# Mutating a nanobody against the molybdopterin synthase sulfur carrier subunit

The target is the molybdopterin synthase sulfur carrier subunit from Planctomycetota.

Target sequence: MSLPTITIELFGMPRARAGVRELVVSAATVGDALAEVIAKCPTLANVVNADGGLAPQYLLSLDGKRFVSDVSQPLQPGDRLLLLSSDAGG

Starting nanobody, numbered sequentially along the chain: QVQLVESGGGLVQAGGSLRLSCAVSGRISSGHVVGWFRQAPGKEREFVATIMWAVGTTLYADSVKGRFTISRDTAKNMVFLQMNSLKIEDTALYYCAVDHLHNDYDFSSEEAYDYWGQGTQVTVSS

Here is the predicted structure of the unmutated complex.
């Protein structure tokens, strides 16, 4: 069984820290996708907090249609996650 | 506090154009989403268009695709709705709204937005 291919688009500080506009990962959930991002770009390690959730200074959007915060959220092939900075505290 | 002031409404003939503006006071962060909704007399308020502030990604209701364009000016803290090929059915009070809470509702849903303006009236005549 193959994992979904997911594109992670990077904006703002995530883009600056990673040095690229996007990453392609294989992951079945949002949490797994974030782990793959950190594995590819260790300078993004602060995207995930100690409990495995999305750190409060960041936001994820699924396809630009809504925000997602639940790291167990399933992903489908071709999904795009937009990773951006947030001004809202945690 | 975030405050929203809509402007640019008015009376226009069918087939004409109007441009609505929404001035957003207070700090707008890269995570904000700003939308336009409308409510005709006796009807429920409905989604028109939304834009993710930092990324510029847009979403439109099917009824306005190809006729309306949402845009923003990040330097001026403003969002615009360019309305072309207006129809009588577009007559409504148009609201600007912003999502400050980043909840999990779709950006096309009213529940995604926690601050609303007072609205600007658009009236399309034949």

All structures and binding effects described here are computed predictions, and none has been measured.

## G31E and F107L

Binder G31, in CDR1, brushes target L59, F67, L84 and S85. Binder F107, in CDR3, lies across target G64 through F67 and shares a backbone hydrogen bond with K65.

This mutant scores far below the starting design, and the model cannot place it reliably. Glutamate may crowd a tight spot, or leucine may cover too little of the target strand, but the two effects cannot be separated.

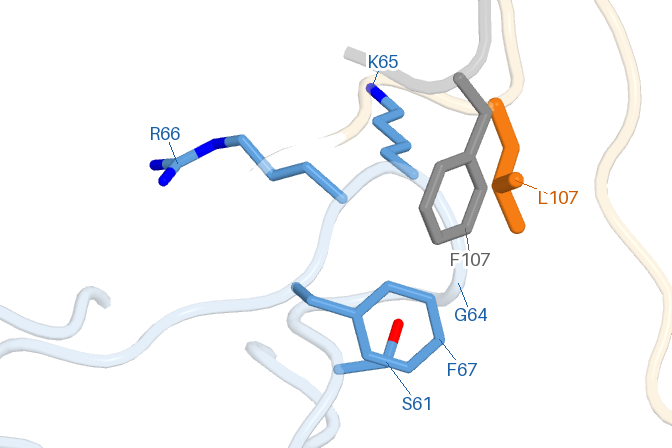
F107L beside target S61, G64, K65, R66 and F67, with the old side chain gray, the new one orange and the target residues blue. Only one of the repeated predictions is pictured each time, with dashes for its possible hydrogen bonds; the discussion ignores those that don't recur across predictions.

## D104R and D106N

Both CDR3 aspartates make only light contact, D104 with target R66 through S69 and D106 with target K65 and R66.

The pair is predicted to weaken binding. R104 grazes only target R66, while N106 keeps the same neighbors. Binder S30 and T57 gain contacts, but binder H102 loses its packing against target F67. A more positive loop may be less welcome beside two basic target residues.

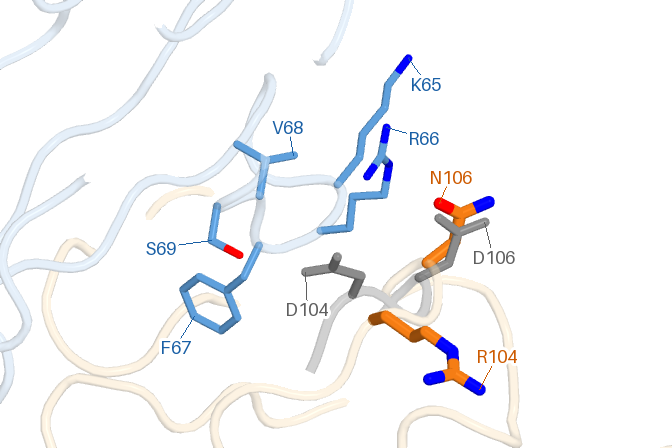
D104R and D106N with target K65, R66, F67, V68 and S69.

## S29N and D104I

Binder S29, in CDR1, rests against target D87, and binder D104 skims the stretch from target R66 to S69.

By the model, this mutant is much less likely to bind. No dependable complex emerges. A branched hydrophobic residue may suit the edge of the interface poorly, although S29N could also be responsible.

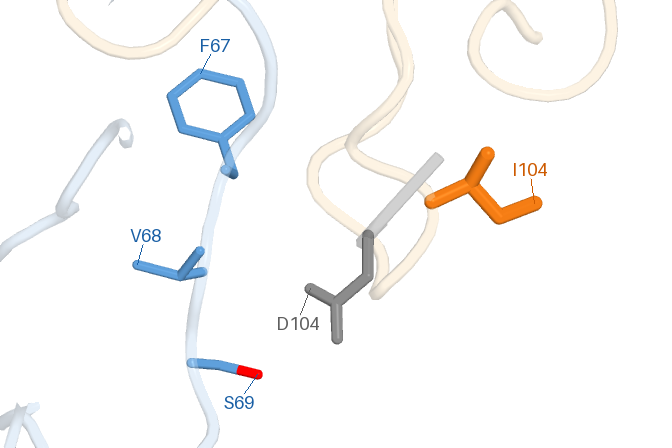
D104I overlaid on the earlier design's pose, with target F67, V68 and S69.

## S29Q and H102F

Binder S29 contacts target D87, while H102, in CDR3, sits against the hydrophobic target residues L59 and F67.

The modelled interface deteriorates. Q29 still meets target D87, but F102 retains only the packing with target L59. The larger ring may be unable to fit against both partners at once, though the glutamine's contribution is unknown.

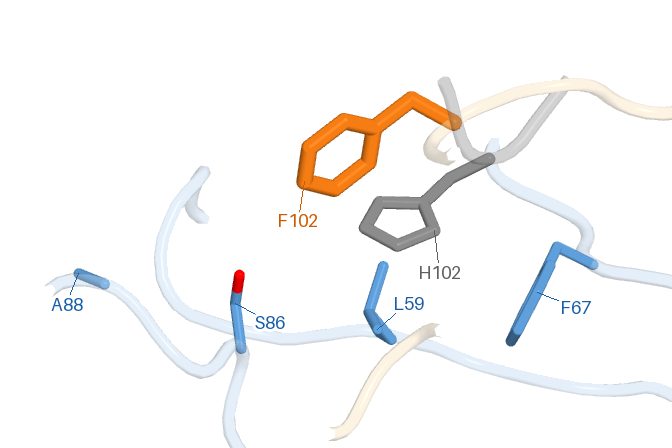
H102F with target L59, F67, S86 and A88.

## D104Y

Here binder D104, with its glancing contacts to target R66 through S69, changes alone.

Tyrosine is predicted to weaken binding greatly, leaving no well-defined binding mode. Such light contacts do not explain so large a loss. Since every mutant lacking D104 has fared worse, the aspartate may help shape CDR3.

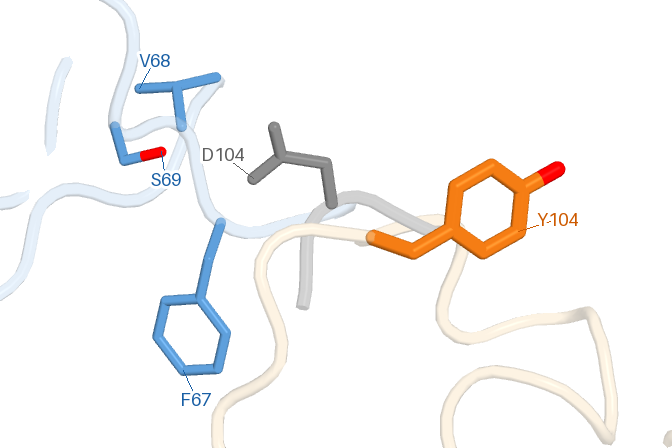
D104Y placed on the earlier design's pose, near target F67, V68 and S69.

## S30V and F107W

Binder S30, in CDR1, hydrogen-bonds to the backbone of target S85. Binder F107 covers target G64 through F67.

The mutant scores far below the running best, which is still the starting design, and its position on the target is uncertain. Valine has no hydroxyl to offer the target backbone, and tryptophan needs more room than phenylalanine. Either could account for the loss.

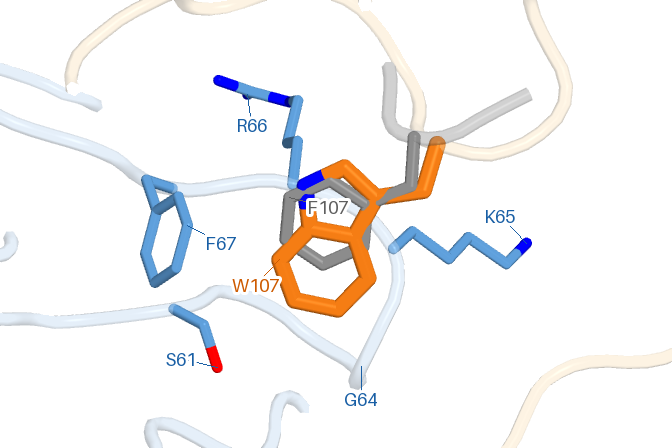
F107W with target S61, G64, K65, R66 and F67.

## H102I

Binder H102, which leans on target L59 and F67, becomes isoleucine.

This mutation is predicted to strengthen binding, and the mutant becomes the running best. I102 keeps both partners, and binder S30 gains a hydrogen bond to the backbone of target D87. A compact nonpolar side chain probably matches the leucine and phenylalanine surface better than a polar imidazole does.

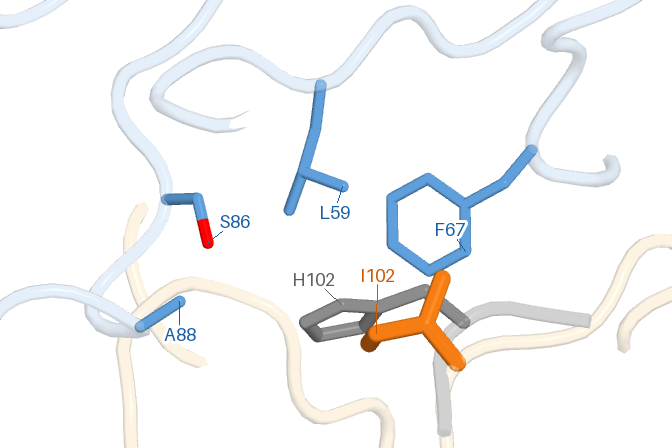
H102I with target L59, F67, S86 and A88.

## S30A

In the running best, binder S30 hydrogen-bonds to the backbones of target S85 and D87 and also rests against D87.

With alanine, the modelled interface deteriorates sharply. A30 only brushes target L84 through A88, and the salt bridge from binder R27 to target D87 disappears too. Because only a hydroxyl is removed, that group likely anchors this part of CDR1 to the target.

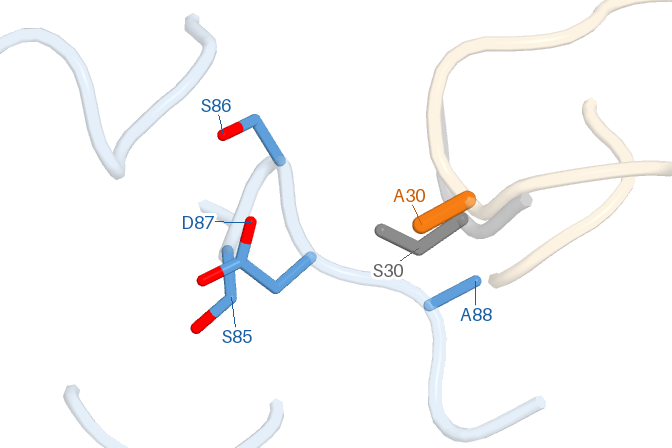
S30A with target S85, S86, D87 and A88.

## Y105W

Binder Y105, in CDR3, has only marginal contact with target K65 and R66.

The tryptophan mutant scores below the running best. W105 grazes target R66 alone, and binder M52 loses its packing against target G64. The bigger ring adds no useful contact and may shift the loop.

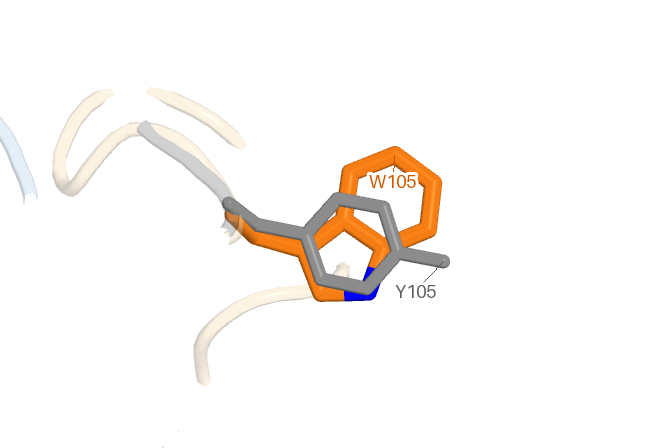
Y105W, with no target residue close enough to be drawn.

## M52S

Binder M52, in CDR2, nestles against target S61, G64 and F67.

Serine makes the nanobody far less likely to bind, by the model, which finds no convincing placement for it. Methionine is long, flexible and nonpolar, so a short polar replacement probably leaves a gap beside target F67.

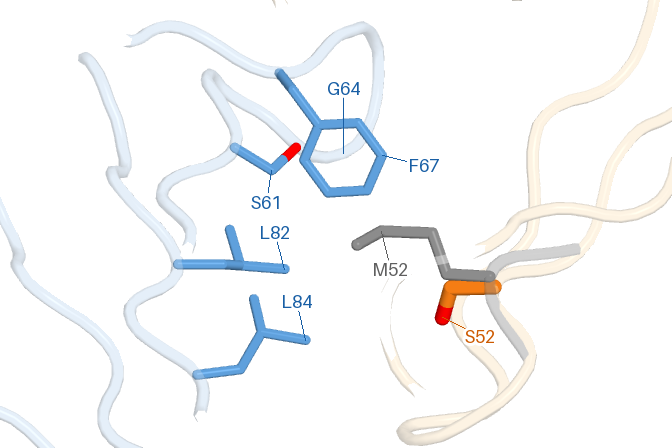
M52S overlaid on the earlier design's pose, with target S61, G64, F67, L82 and L84.

## I102L and F107I

Both binder residues contact target F67. I102 also reaches target L59, and F107 extends over target G64, K65 and R66.

Together, the mutations are predicted to weaken binding severely, and no reliable complex results. Both positions stay hydrophobic, which suggests that shape matters at one or both.

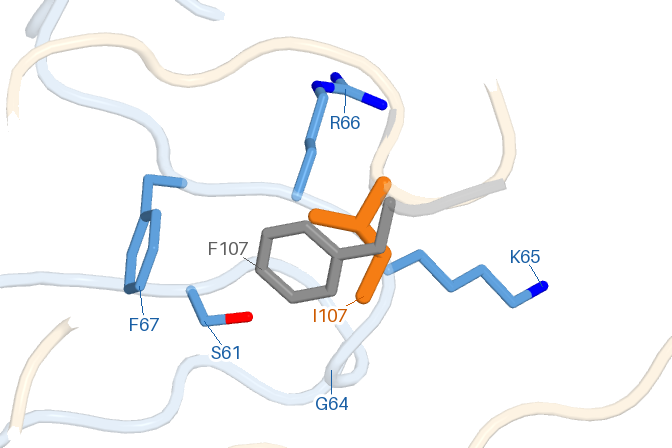
F107I placed on the earlier design's pose, with target S61, G64, K65, R66 and F67.

## N103L and F107K

Binder N103, in CDR3, just reaches target F67, whereas binder F107 lies along target G64 through F67.

This mutant scores far below the running best and has no clear docking arrangement. Lysine removes the ring and would put a positive charge near target K65 and R66. That is a plausible cause, though N103L may contribute.

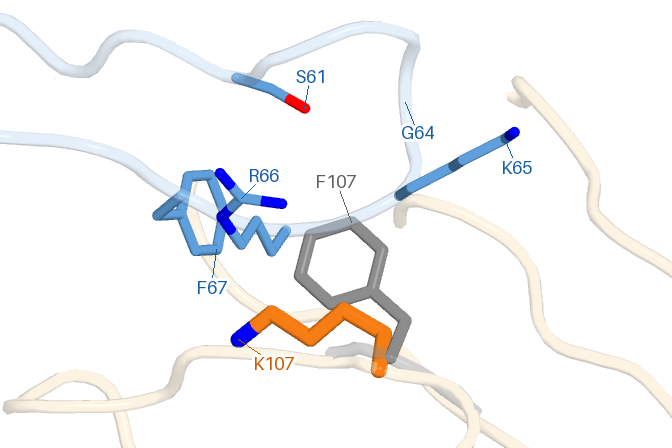
F107K overlaid on the earlier design's pose, with target S61, G64, K65, R66 and F67.

## L59I and D106Y

The binder's own L59, in CDR2, lies against target K65. In the running best, binder D106 forms a salt bridge with target R66.

The modelled interface deteriorates greatly. I59 still contacts target K65, and Y106 trades the salt bridge for packing against target K65 and R66. The bulky ring or isoleucine's branching may fit poorly, but the contacts do not settle the cause.

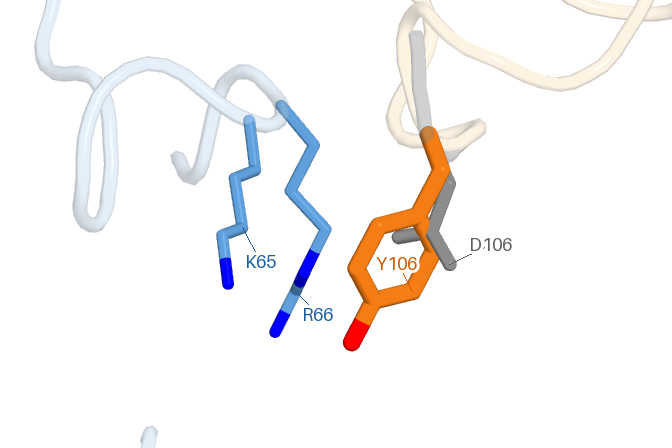
D106Y with target K65 and R66.

## V55I and T57R

In CDR2, binder V55 contacts target F11, and binder T57 contacts target L82.

The modelled interface improves, so both mutations join H102I in the running best. I55 reaches target L84 as well as F11, while R57 keeps target L82 and adds a salt bridge to target E9. These gains apparently outweigh the packing lost between binder M52 and target S61 and G64, and between binder I102 and target L59. Neither mutation can be credited alone.

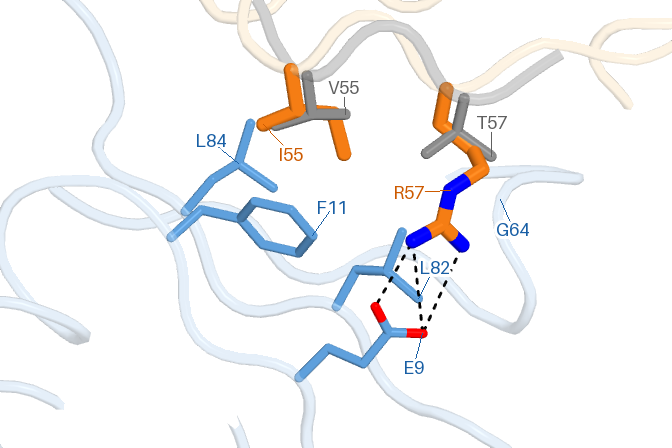
V55I and T57R with target E9, F11, G64, L82 and L84.

## N103D and Y105G

Binder N103 lightly touches target F67, and binder Y105 skims target K65 and R66.

By the model, the mutant is less likely to bind than the running best. Both new residues remain peripheral. Binder M52 gains packing with target S61 and L84, but binder R57 comes close to the like charge of target R80. That repulsion, or a loop loosened by glycine, may explain the decline.

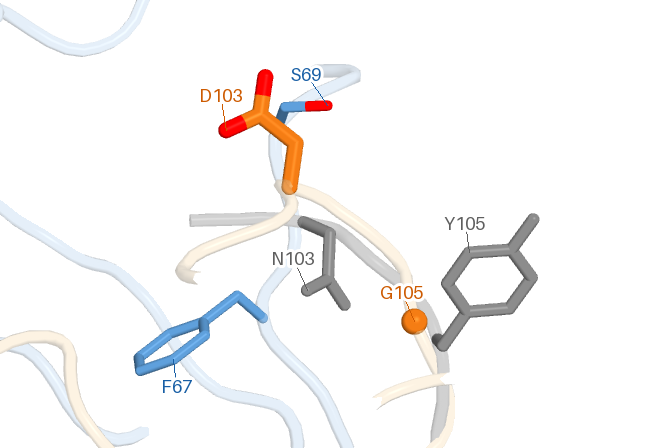
Y105G and N103D with target F67 and S69.

## F107M

Binder F107, spanning target G64 through F67 with its backbone bonded to K65, now changes alone.

Methionine is predicted to weaken binding by a large margin. M107 touches the same residues and keeps the hydrogen bond, so the contact pattern does not explain it. The flat, rigid phenyl ring probably gives a closer fit, consistent with the poor showing of every mutant that replaces it.

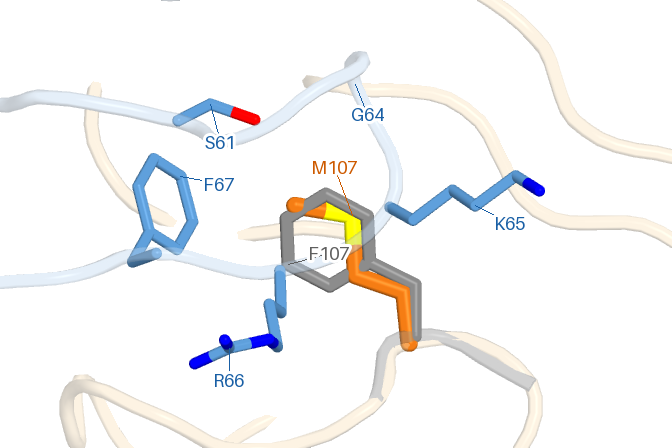
F107M with target S61, G64, K65, R66 and F67.

## D99N and D106P

In the running best, both CDR3 aspartates make only faint contact, D99 with target F67 and D106 with target K65 and R66.

The mutant scores above the running best and replaces it. N99 has no persistent target contact, and P106 stays lightly against the same neighbors. Elsewhere, binder S30 gains packing with target S86, and binder M52 with target S61 and L84. The benefit therefore looks indirect. Proline may stiffen CDR3 in a useful shape, or removing the charge at 99 may help the loops settle.

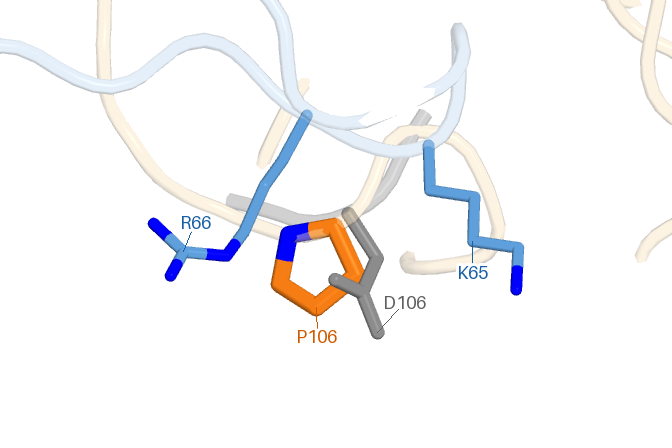
D106P with target K65 and R66.

## The design with V55I, T57R, D99N, H102I and D106P

The overall best carries these five mutations. It scores far above the starting nanobody, and its interface is predicted with confidence.

Final sequence: QVQLVESGGGLVQAGGSLRLSCAVSGRISSGHVVGWFRQAPGKEREFVATIMWAIGRTLYADSVKGRFTISRDTAKNMVFLQMNSLKIEDTALYYCAVNHLINDYPFSSEEAYDYWGQGTQVTVSS

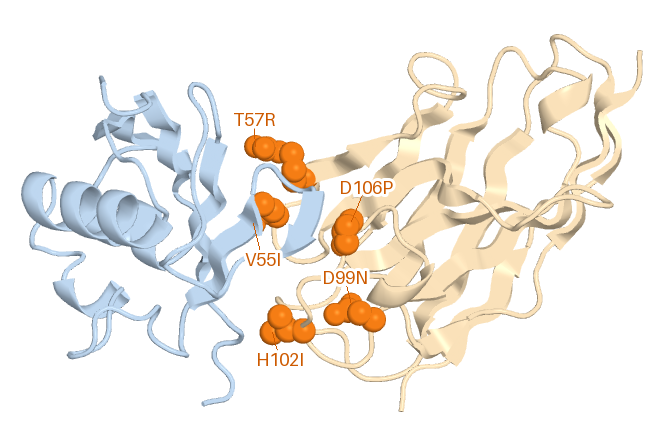
The whole final complex, with the target pale blue, the binder pale orange and the side chains that differ from the start as orange spheres.

## What this target wants from a binder

The predictions favor a closely fitted hydrophobic cluster around target F67, built from binder V33, M52, I102 and F107. They prefer phenylalanine at 107, with its backbone paired to target K65, a long nonpolar side chain at 52, and isoleucine over histidine at 102. Binder I55 extends the nonpolar contact over target F11, L82 and L84.

Polar contacts flank this cluster. Binder position 30 needs its serine hydroxyl in the model, beside target S85 through D87, where binder R27 also forms a salt bridge. Binder R57, favored together with I55, pairs with target E9 and D63 despite lying near target R80.

The predictions argue against shortening binder M52 to serine, removing the S30 hydroxyl, or replacing F107. They also favor keeping binder D104 and Y105, and adopting N99 and P106 as a pair. Extra aromatic bulk at binder positions 104 to 106 is best avoided, since this lightly contacting stretch seems to matter mainly through the shape it gives CDR3.